Engineer: The site on PqqD, the peptide chaperone of pyrroloquinoline quinone biosynthesis from Alphaproteobacteria, mixes greasy helical surface with acidic and basic side chains. A binder has to cover the one while accommodating the others. Ours is a nanobody, numbered sequentially along its chain, as is the target.

The target is: MTAQAPIGSDSKPRLPRGVRLKYDETRGEWLLLAPERVIKLDSIAVEILKRCDGNAGFDAIVDDLVAQFSAERGRVETDVRALLGELAAKRMVDL

The starting nanobody is: EVQLLESGGGLVQPGGSLRLSCAASGRTFSNHPMGWFRQAPGKGREFVATIRALFGATYYGDSVKGRFTISRDNSKNTAYLQMNSLRAEDTAVYYCAAAEDVAVRGLEPEDYDYWGQGTQVTVSS

Co-folded model of the target and the binder:
């Protein structure tokens, strides 16, 4: 995977039009739905993407996840960048 | 070309230990889920362990929890499975797998895009 451009602290990630989170009650799993792709999401990925509403800044998203998961901030920041960068490259997140 | 190469299998007595390695080449998997599955004769492929990209979480199948440890060395692009307190029931071909998507759960075979050819582990007295 190619590293994506850095996500600025003032970036406000969002799901673009046509991309949405959906809970599949039949299979008991979360999906990220896009016109040409479906990803079965990890529970932590779901929590990250729920916060990508176009209003919260990147640092605010990371801070909230650190508080919720009692996790090391450096690790959370790195992993959120990796997830959002990869999804942005697939046009499943706008940064 | 992405390849996963398992090593470290062999014959071991009950109660013994083995360390499996899965060397990846063709691309870096340091921020991606990597996992181990196994298949005993006449059975389906069983989840053993995964080390997920997000927050470094590790998960284990119930039958191996407490005895096996998954880890990774990102400088070598390699995942490891340390298997302790081995039992006859652990006899199987062990497969390494890696996922393209960072976000997948990594608990089911369909989450993974790349597979090794397998290494045999035989636990026999």
């Amino acid at each position: 995977m190619t590293a994506q451009a850095p996500i600025g602290s003032d970036s406000k990630p969002r799901l673009p039009r046509g991309v949405r989170l959906k809970y599949d009650e039949t299979r008991g799993e979360w999906l990220l739905l896009a016109p040409e792709r479906v990803i079965k999401l990890d529970s932590i990925a779901v929590e990250i993407l729920k916060r990508c509403d176009g209003n919260a800044g990147f640092d605010a998203i990371v801070d909230d996840l650190v508080a919720q998961f009692s996790a090391e901030r450096g690790r959370v920041e790195t992993d959120v960048r990796a997830l959002l960068g990869e999804l942005a490259a697939k046009r499943m997140v706008d940064l | 070309e992405v390849q996963l190469l398992e090593s470290g299998g062999g014959l071991v007595q009950p109660g013994g230990s083995l360390r499996l390695s899965c060397a990846a080449s063709g691309r870096t998997f340091s921020n991606h889920p990597m996992g181990w599955f196994r298949q005993a004769p006449g059975k389906g492929r069983e989840f053993v362990a995964t080390i997920r990209a997000l927050f470094g979480a590790t998960y284990y199948g119930d039958s191996v929890k407490g005895r096996f440890t998954i880890s990774r060395d990102n400088s070598k692009n390699t995942a490891y499975l340390q298997m302790n307190s081995l039992r006859a029931e652990d006899t199987a071909v062990y497969y390494c797998a890696a996922a393209e998507d960072v976000a997948v759960r990594g608990l089911e075979p369909e989450d993974y895009d790349y597979w090794g050819q397998g290494t045999q582990v035989t636990v026999s007295s």

Analyst: Every structure and outcome here is a model's prediction, and none is an experimental measurement. Each variant is compared with the baseline, the best design so far.

Engineer: Does F55Y, in the binder's CDR2, impair binding?

Analyst: Yes, predicted binding is impaired. F55 lies against the target's I44, F69, V76 and D79, with a backbone hydrogen bond to D79. The tyrosine variant has no reliable pose. The added hydroxyl may be hard to accommodate in these largely nonpolar surroundings.

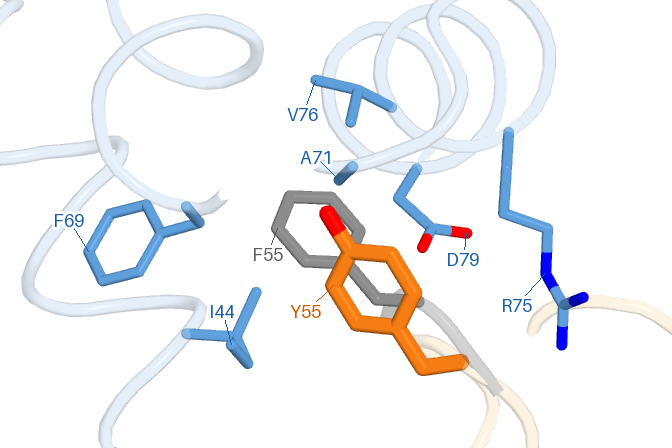
F55Y is shown with the old side chain in gray, the new one in orange, and target residues including I44, F69, V76 and D79 in blue. Here and below, any dashes link polar atoms that lie close in one sampled model; some don't hold up in repeat predictions, and the text doesn't count them.

Engineer: If A103D were built, in CDR3, would it beat the baseline?

Analyst: Probably not; it is predicted to fall short. A103 makes a backbone-to-backbone hydrogen bond with the target's D42, and with aspartate the model cannot place the binder confidently. A larger, charged side chain plausibly fits badly where the two main chains meet.

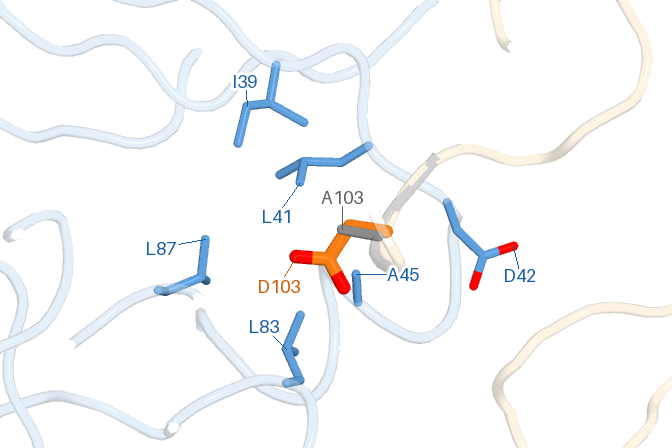
A103D is laid onto the earlier design's pose, near target residues L41, D42, A45 and L83.

Engineer: Are A53E in CDR2 and V104L in CDR3 together expected to enhance or reduce affinity?

Analyst: They are expected to reduce it. A53 has a backbone hydrogen bond to the target's R75, while V104 only grazes K40 and D42. Glutamate might seem a natural partner for R75, but no dependable pose emerges, and either mutation could be responsible.

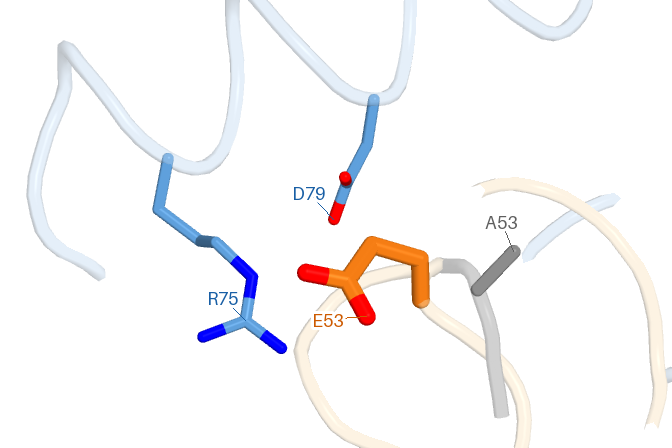
A53E is shown with target residues R75 and D79.

Engineer: What is the verdict on D101Q with A103R, both in CDR3?

Analyst: Detrimental, by prediction. D101 forms a salt bridge with the target's K90 but also sits near the like-charged E86. The pair removes that charge and puts a long side chain at 103, next to the backbone bond with D42. The resulting pose is uncertain, and the two effects cannot be separated.

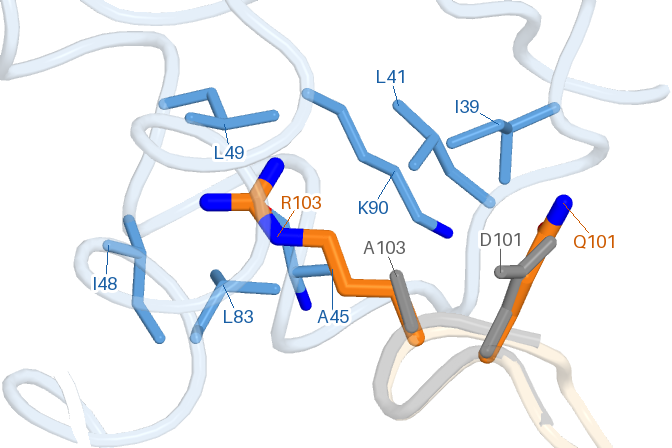
D101Q and A103R are laid onto the earlier design's pose, near target residues I39, L41, L83 and K90.

Engineer: Does A53S give the target a stronger partner?

Analyst: No, an equivalent one in the model. A53 bonds to the target's R75 through its backbone, which serine could in principle do too. The variant's placement is unreliable, though, so I cannot say that the bond survives. The baseline keeps alanine.

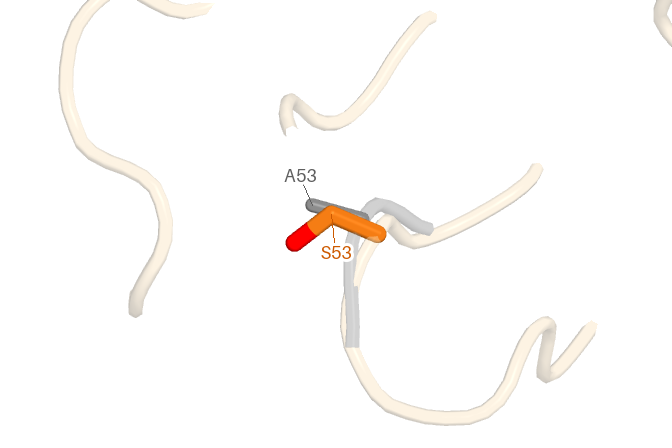
A53S is shown with no target residue close enough to be drawn.

Engineer: Does L54I, in CDR2, weaken binding?

Analyst: Yes, it is predicted to. L54 nestles among the target's I44, A45, I48, D79 and L83, whereas the isoleucine variant finds no convincing pose. Isoleucine is just as greasy but branches closer to the backbone, so shape probably matters here.

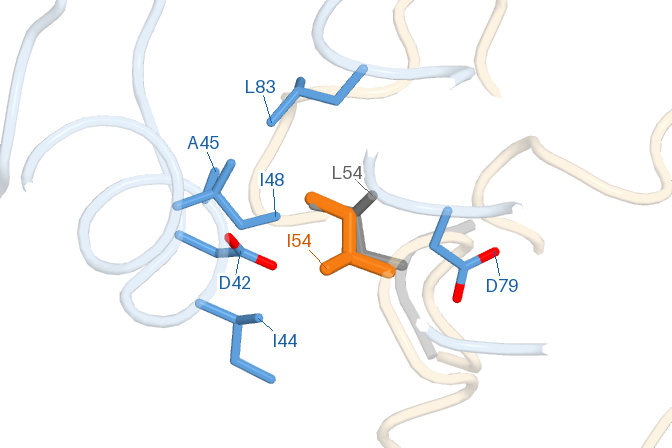
L54I is shown among target residues I44, A45, I48, D79 and L83.

Engineer: Would an F55E variant outdo the baseline?

Analyst: Probably not; the prediction puts it behind, with no trustworthy pose. It swaps the ring that covers the target's I44, F69 and V76 for a carboxylate, near the acidic D79. Together with the tyrosine result, that suggests this spot prefers a wholly nonpolar side chain.

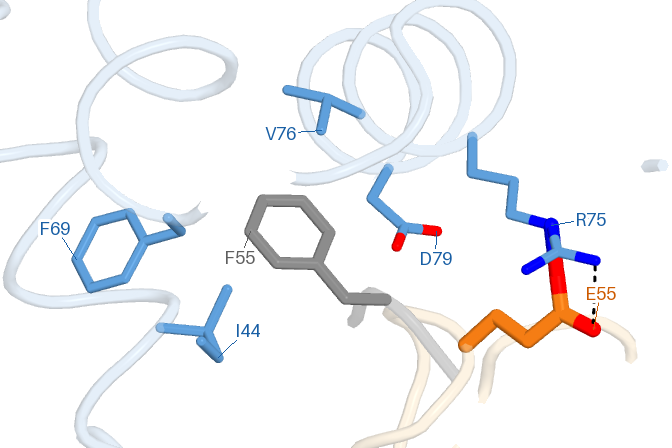
F55E is shown with target residues I44, F69, V76 and D79.

Engineer: Should N31I in CDR1 with R105Y in CDR3 raise or lower affinity?

Analyst: The pair is expected to lower it. N31 rests on the target's A82, and R105 forms a salt bridge with E29. Tyrosine cannot supply that charge, but the variant's pose is unresolved and neither mutation is isolated, so the cause stays open.

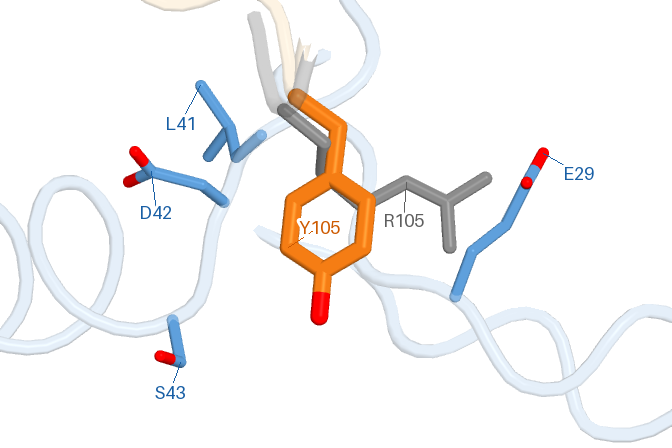
R105Y is shown with target residues E29, L41, D42 and S43.

Engineer: And the verdict on V102N with A103D?

Analyst: Detrimental in the prediction. V102 lies against the target's L83 and E86, with a backbone hydrogen bond to E86, while A103 bonds to D42. The model settles on no firm pose for the pair. A103D is already unfavorable alone, so this says little about asparagine at 102.

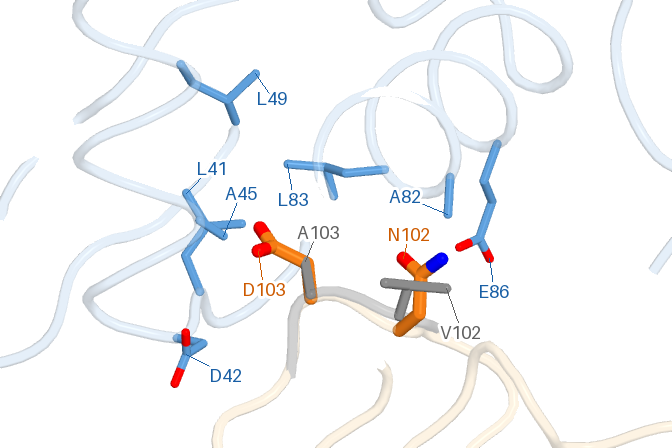
V102N and A103D are laid onto the earlier design's pose, near target residues D42, A82, L83 and E86.

Engineer: Does E100R, in CDR3, make a stronger partner for the target?

Analyst: No, the computed binding is about equal. E100 only brushes the target's M1 and E86, and arginine just skims E86, so the charge reversal has little to act on. Elsewhere, binder R105 gains a backbone bond with K40 while V102 loses its bond to E86. The mutation is not kept.

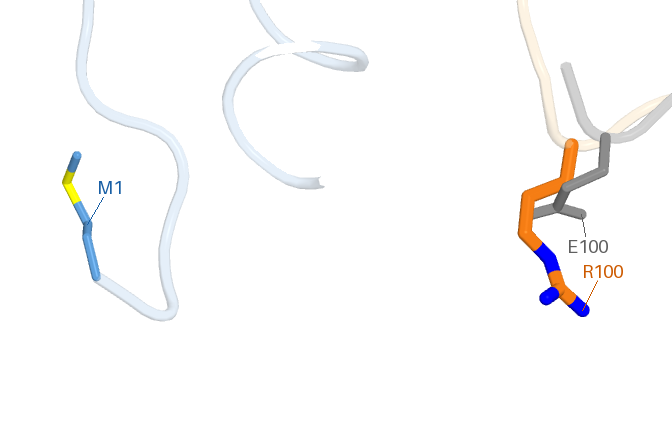
E100R is shown with target residue M1.

Engineer: Is binding impaired by A103L?

Analyst: Yes, according to the prediction. The model loses confidence in the pose, so alanine's backbone bond with the target's D42 can no longer be confirmed. With leucine and aspartate each unfavorable alone, limited room is a likelier explanation than charge.

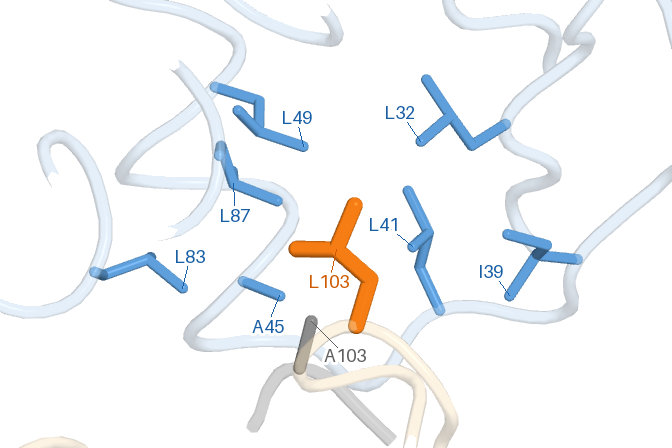
A103L is shown with target residues I39, L41, A45, L83 and L87.

Engineer: Suppose G56D were built, in CDR2. Would it beat the baseline?

Analyst: Most likely, yes; it is predicted to bind better. G56 hardly reaches the target's R75 and D79, whereas aspartate lies against R75 and forms a salt bridge with it. That new pairing probably accounts for the gain, even though binder R52 loses its bridge to D42 in this model. G56D joins the baseline.

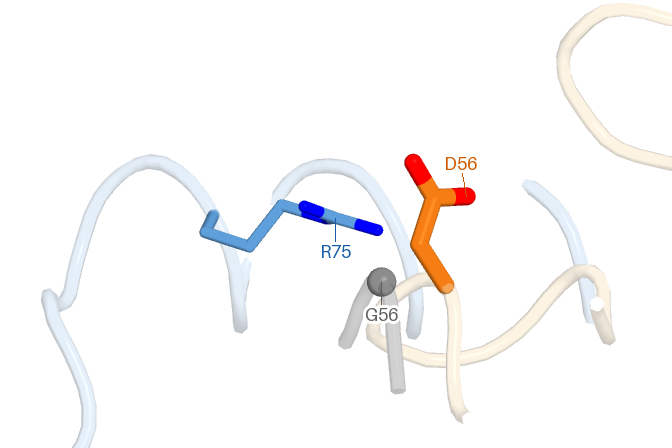
G56D is shown with target residue R75.

Engineer: Is D101S expected to enhance or reduce affinity?

Analyst: It is expected to enhance it, by a large margin. In this baseline, D101 has salt bridges to the target's R37 and K90 and touches I39. Serine gives those up and hydrogen-bonds to E86, while binder V102 loses its packing against E86. My inference is that a small, neutral donor suits the acidic E86 better than a carboxylate does, salt bridges notwithstanding. D101S is carried forward.

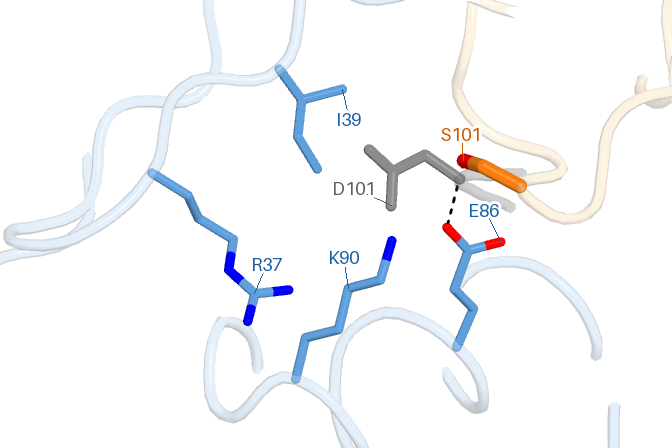
D101S is shown with target residues R37, I39, E86 and K90.

Engineer: What is the verdict on D56E with S101K?

Analyst: Strongly detrimental, as modelled. E56 keeps the packing and salt bridge with the target's R75. K101, however, loses serine's hydrogen bond to E86 and brings a positive charge close to K90. Binder R105 and E108 also lose contacts with K40. The contacts point toward the lysine, though neither mutation is isolated.

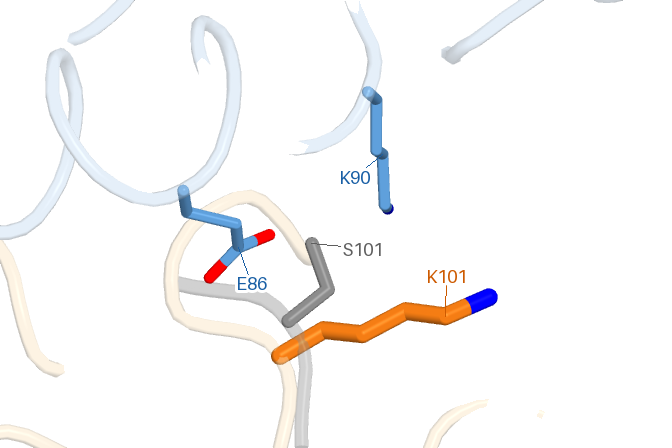
S101K is shown with target residues E86 and K90.

Engineer: Do R52Q in CDR2 and G106A in CDR3 give the target a stronger partner?

Analyst: Yes, a stronger one by prediction, and both enter the baseline. R52, whose salt bridge to the target's D42 is present again in the baseline model, becomes a glutamine that scarcely touches D42. Position 106 has no steady contact either way. Binder R105 gains a backbone bond with K40 but loses its E29 bridge and L41 packing, and E108 loses its bridge to K40. These contacts do not clearly explain the gain, and neither mutation can take sole credit.

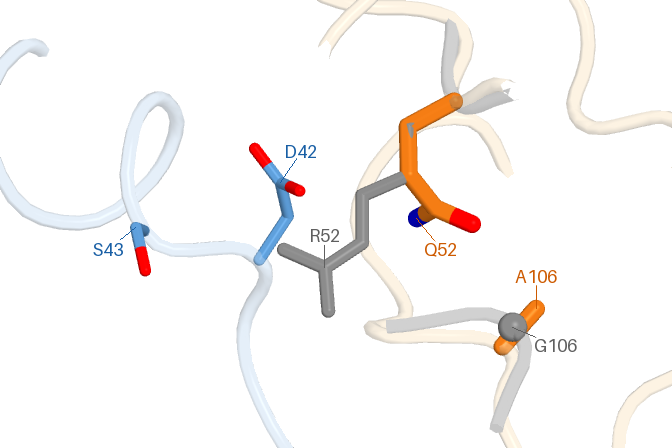
R52Q and G106A are shown with target residues D42 and S43.

Engineer: Do D56F and S101H together impair binding?

Analyst: Yes, predicted binding is severely impaired. F56 rests on the target's R75 without aspartate's salt bridge, and H101 touches I39 instead of bonding to E86. Binder A53 loses its bond to R75, and L54 its contact with L83. Added packing between Q52 and D42, and relief of a like-charge approach between binder R72 and target R75, apparently cannot compensate. How the damage divides between the mutations is unknown.

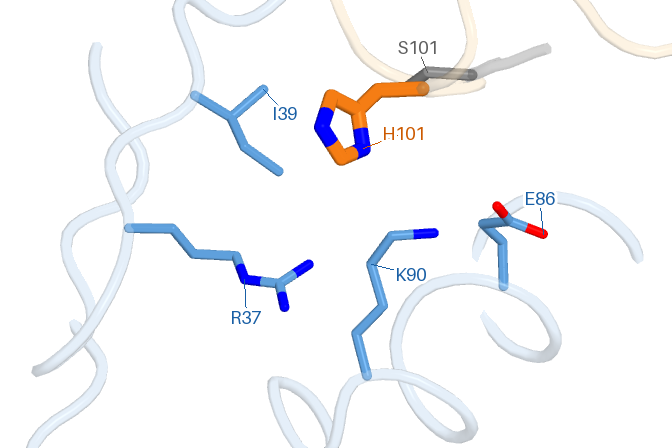
S101H is shown with target residues R37, I39, E86 and K90.

Engineer: If R105I were built, would it beat the baseline?

Analyst: Probably not; they are predicted to be even. Isoleucine keeps the backbone-to-backbone bond with the target's K40 and the contact with D42, and adds packing on K40 and L41. In this baseline, the position seems to work mainly through its backbone. Arginine stays.

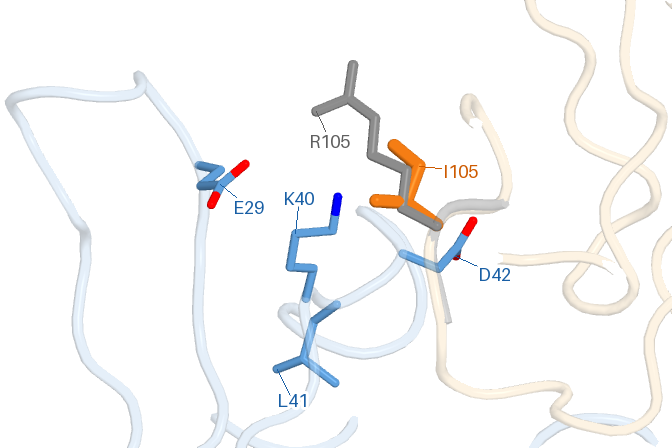
R105I is shown with target residues E29, K40, L41 and D42.

Engineer: Which design comes out best overall?

Analyst: The one carrying R52Q, G56D, D101S and G106A. It is predicted to bind far better than the start, with a confidently modelled interface.

Its sequence is: EVQLLESGGGLVQPGGSLRLSCAASGRTFSNHPMGWFRQAPGKGREFVATIQALFDATYYGDSVKGRFTISRDNSKNTAYLQMNSLRAEDTAVYYCAAAESVAVRALEPEDYDYWGQGTQVTVSS

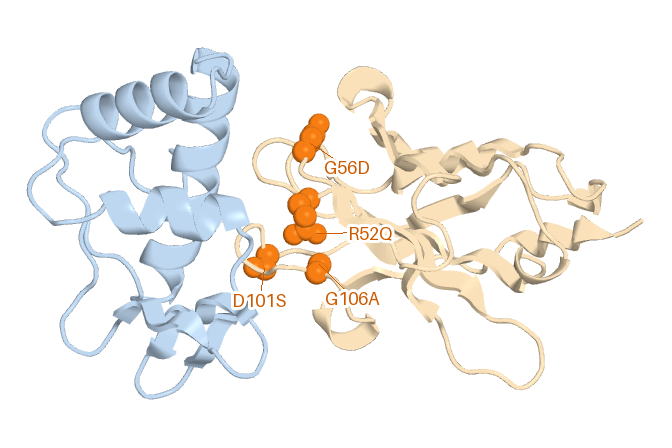
The whole final complex is shown with the target in pale blue, the binder in pale orange, and side chains that differ from the start as orange spheres.

Engineer: So what does this target want from a binder?

Analyst: In CDR2, the predictions favor leucine at 54 and phenylalanine at 55, covering the target's I44, A45, F69, V76 and L83. Beside them, they favor aspartate at 56 to pair with R75. Binder A53 also bonds to R75 through its backbone, and Y59 hydrogen-bonds to S43.

In CDR3, they favor a small, neutral hydrogen-bond donor at 101 for the target's E86, and alanine at 103, whose backbone bonds to D42 and E86. V102 covers A82 and L83, and D111 pairs with K40. Position 105 bonds to K40 through its backbone and accepts arginine or isoleucine.

They disfavor shifting the branch at 54, adding polarity at 55, and enlarging 103. Charged or bulky residues at 101 also look unpromising, although the bulky ones appear only alongside other mutations. A salt bridge is not automatically worth keeping, since the modelled benefit seems to depend on the other charges around it.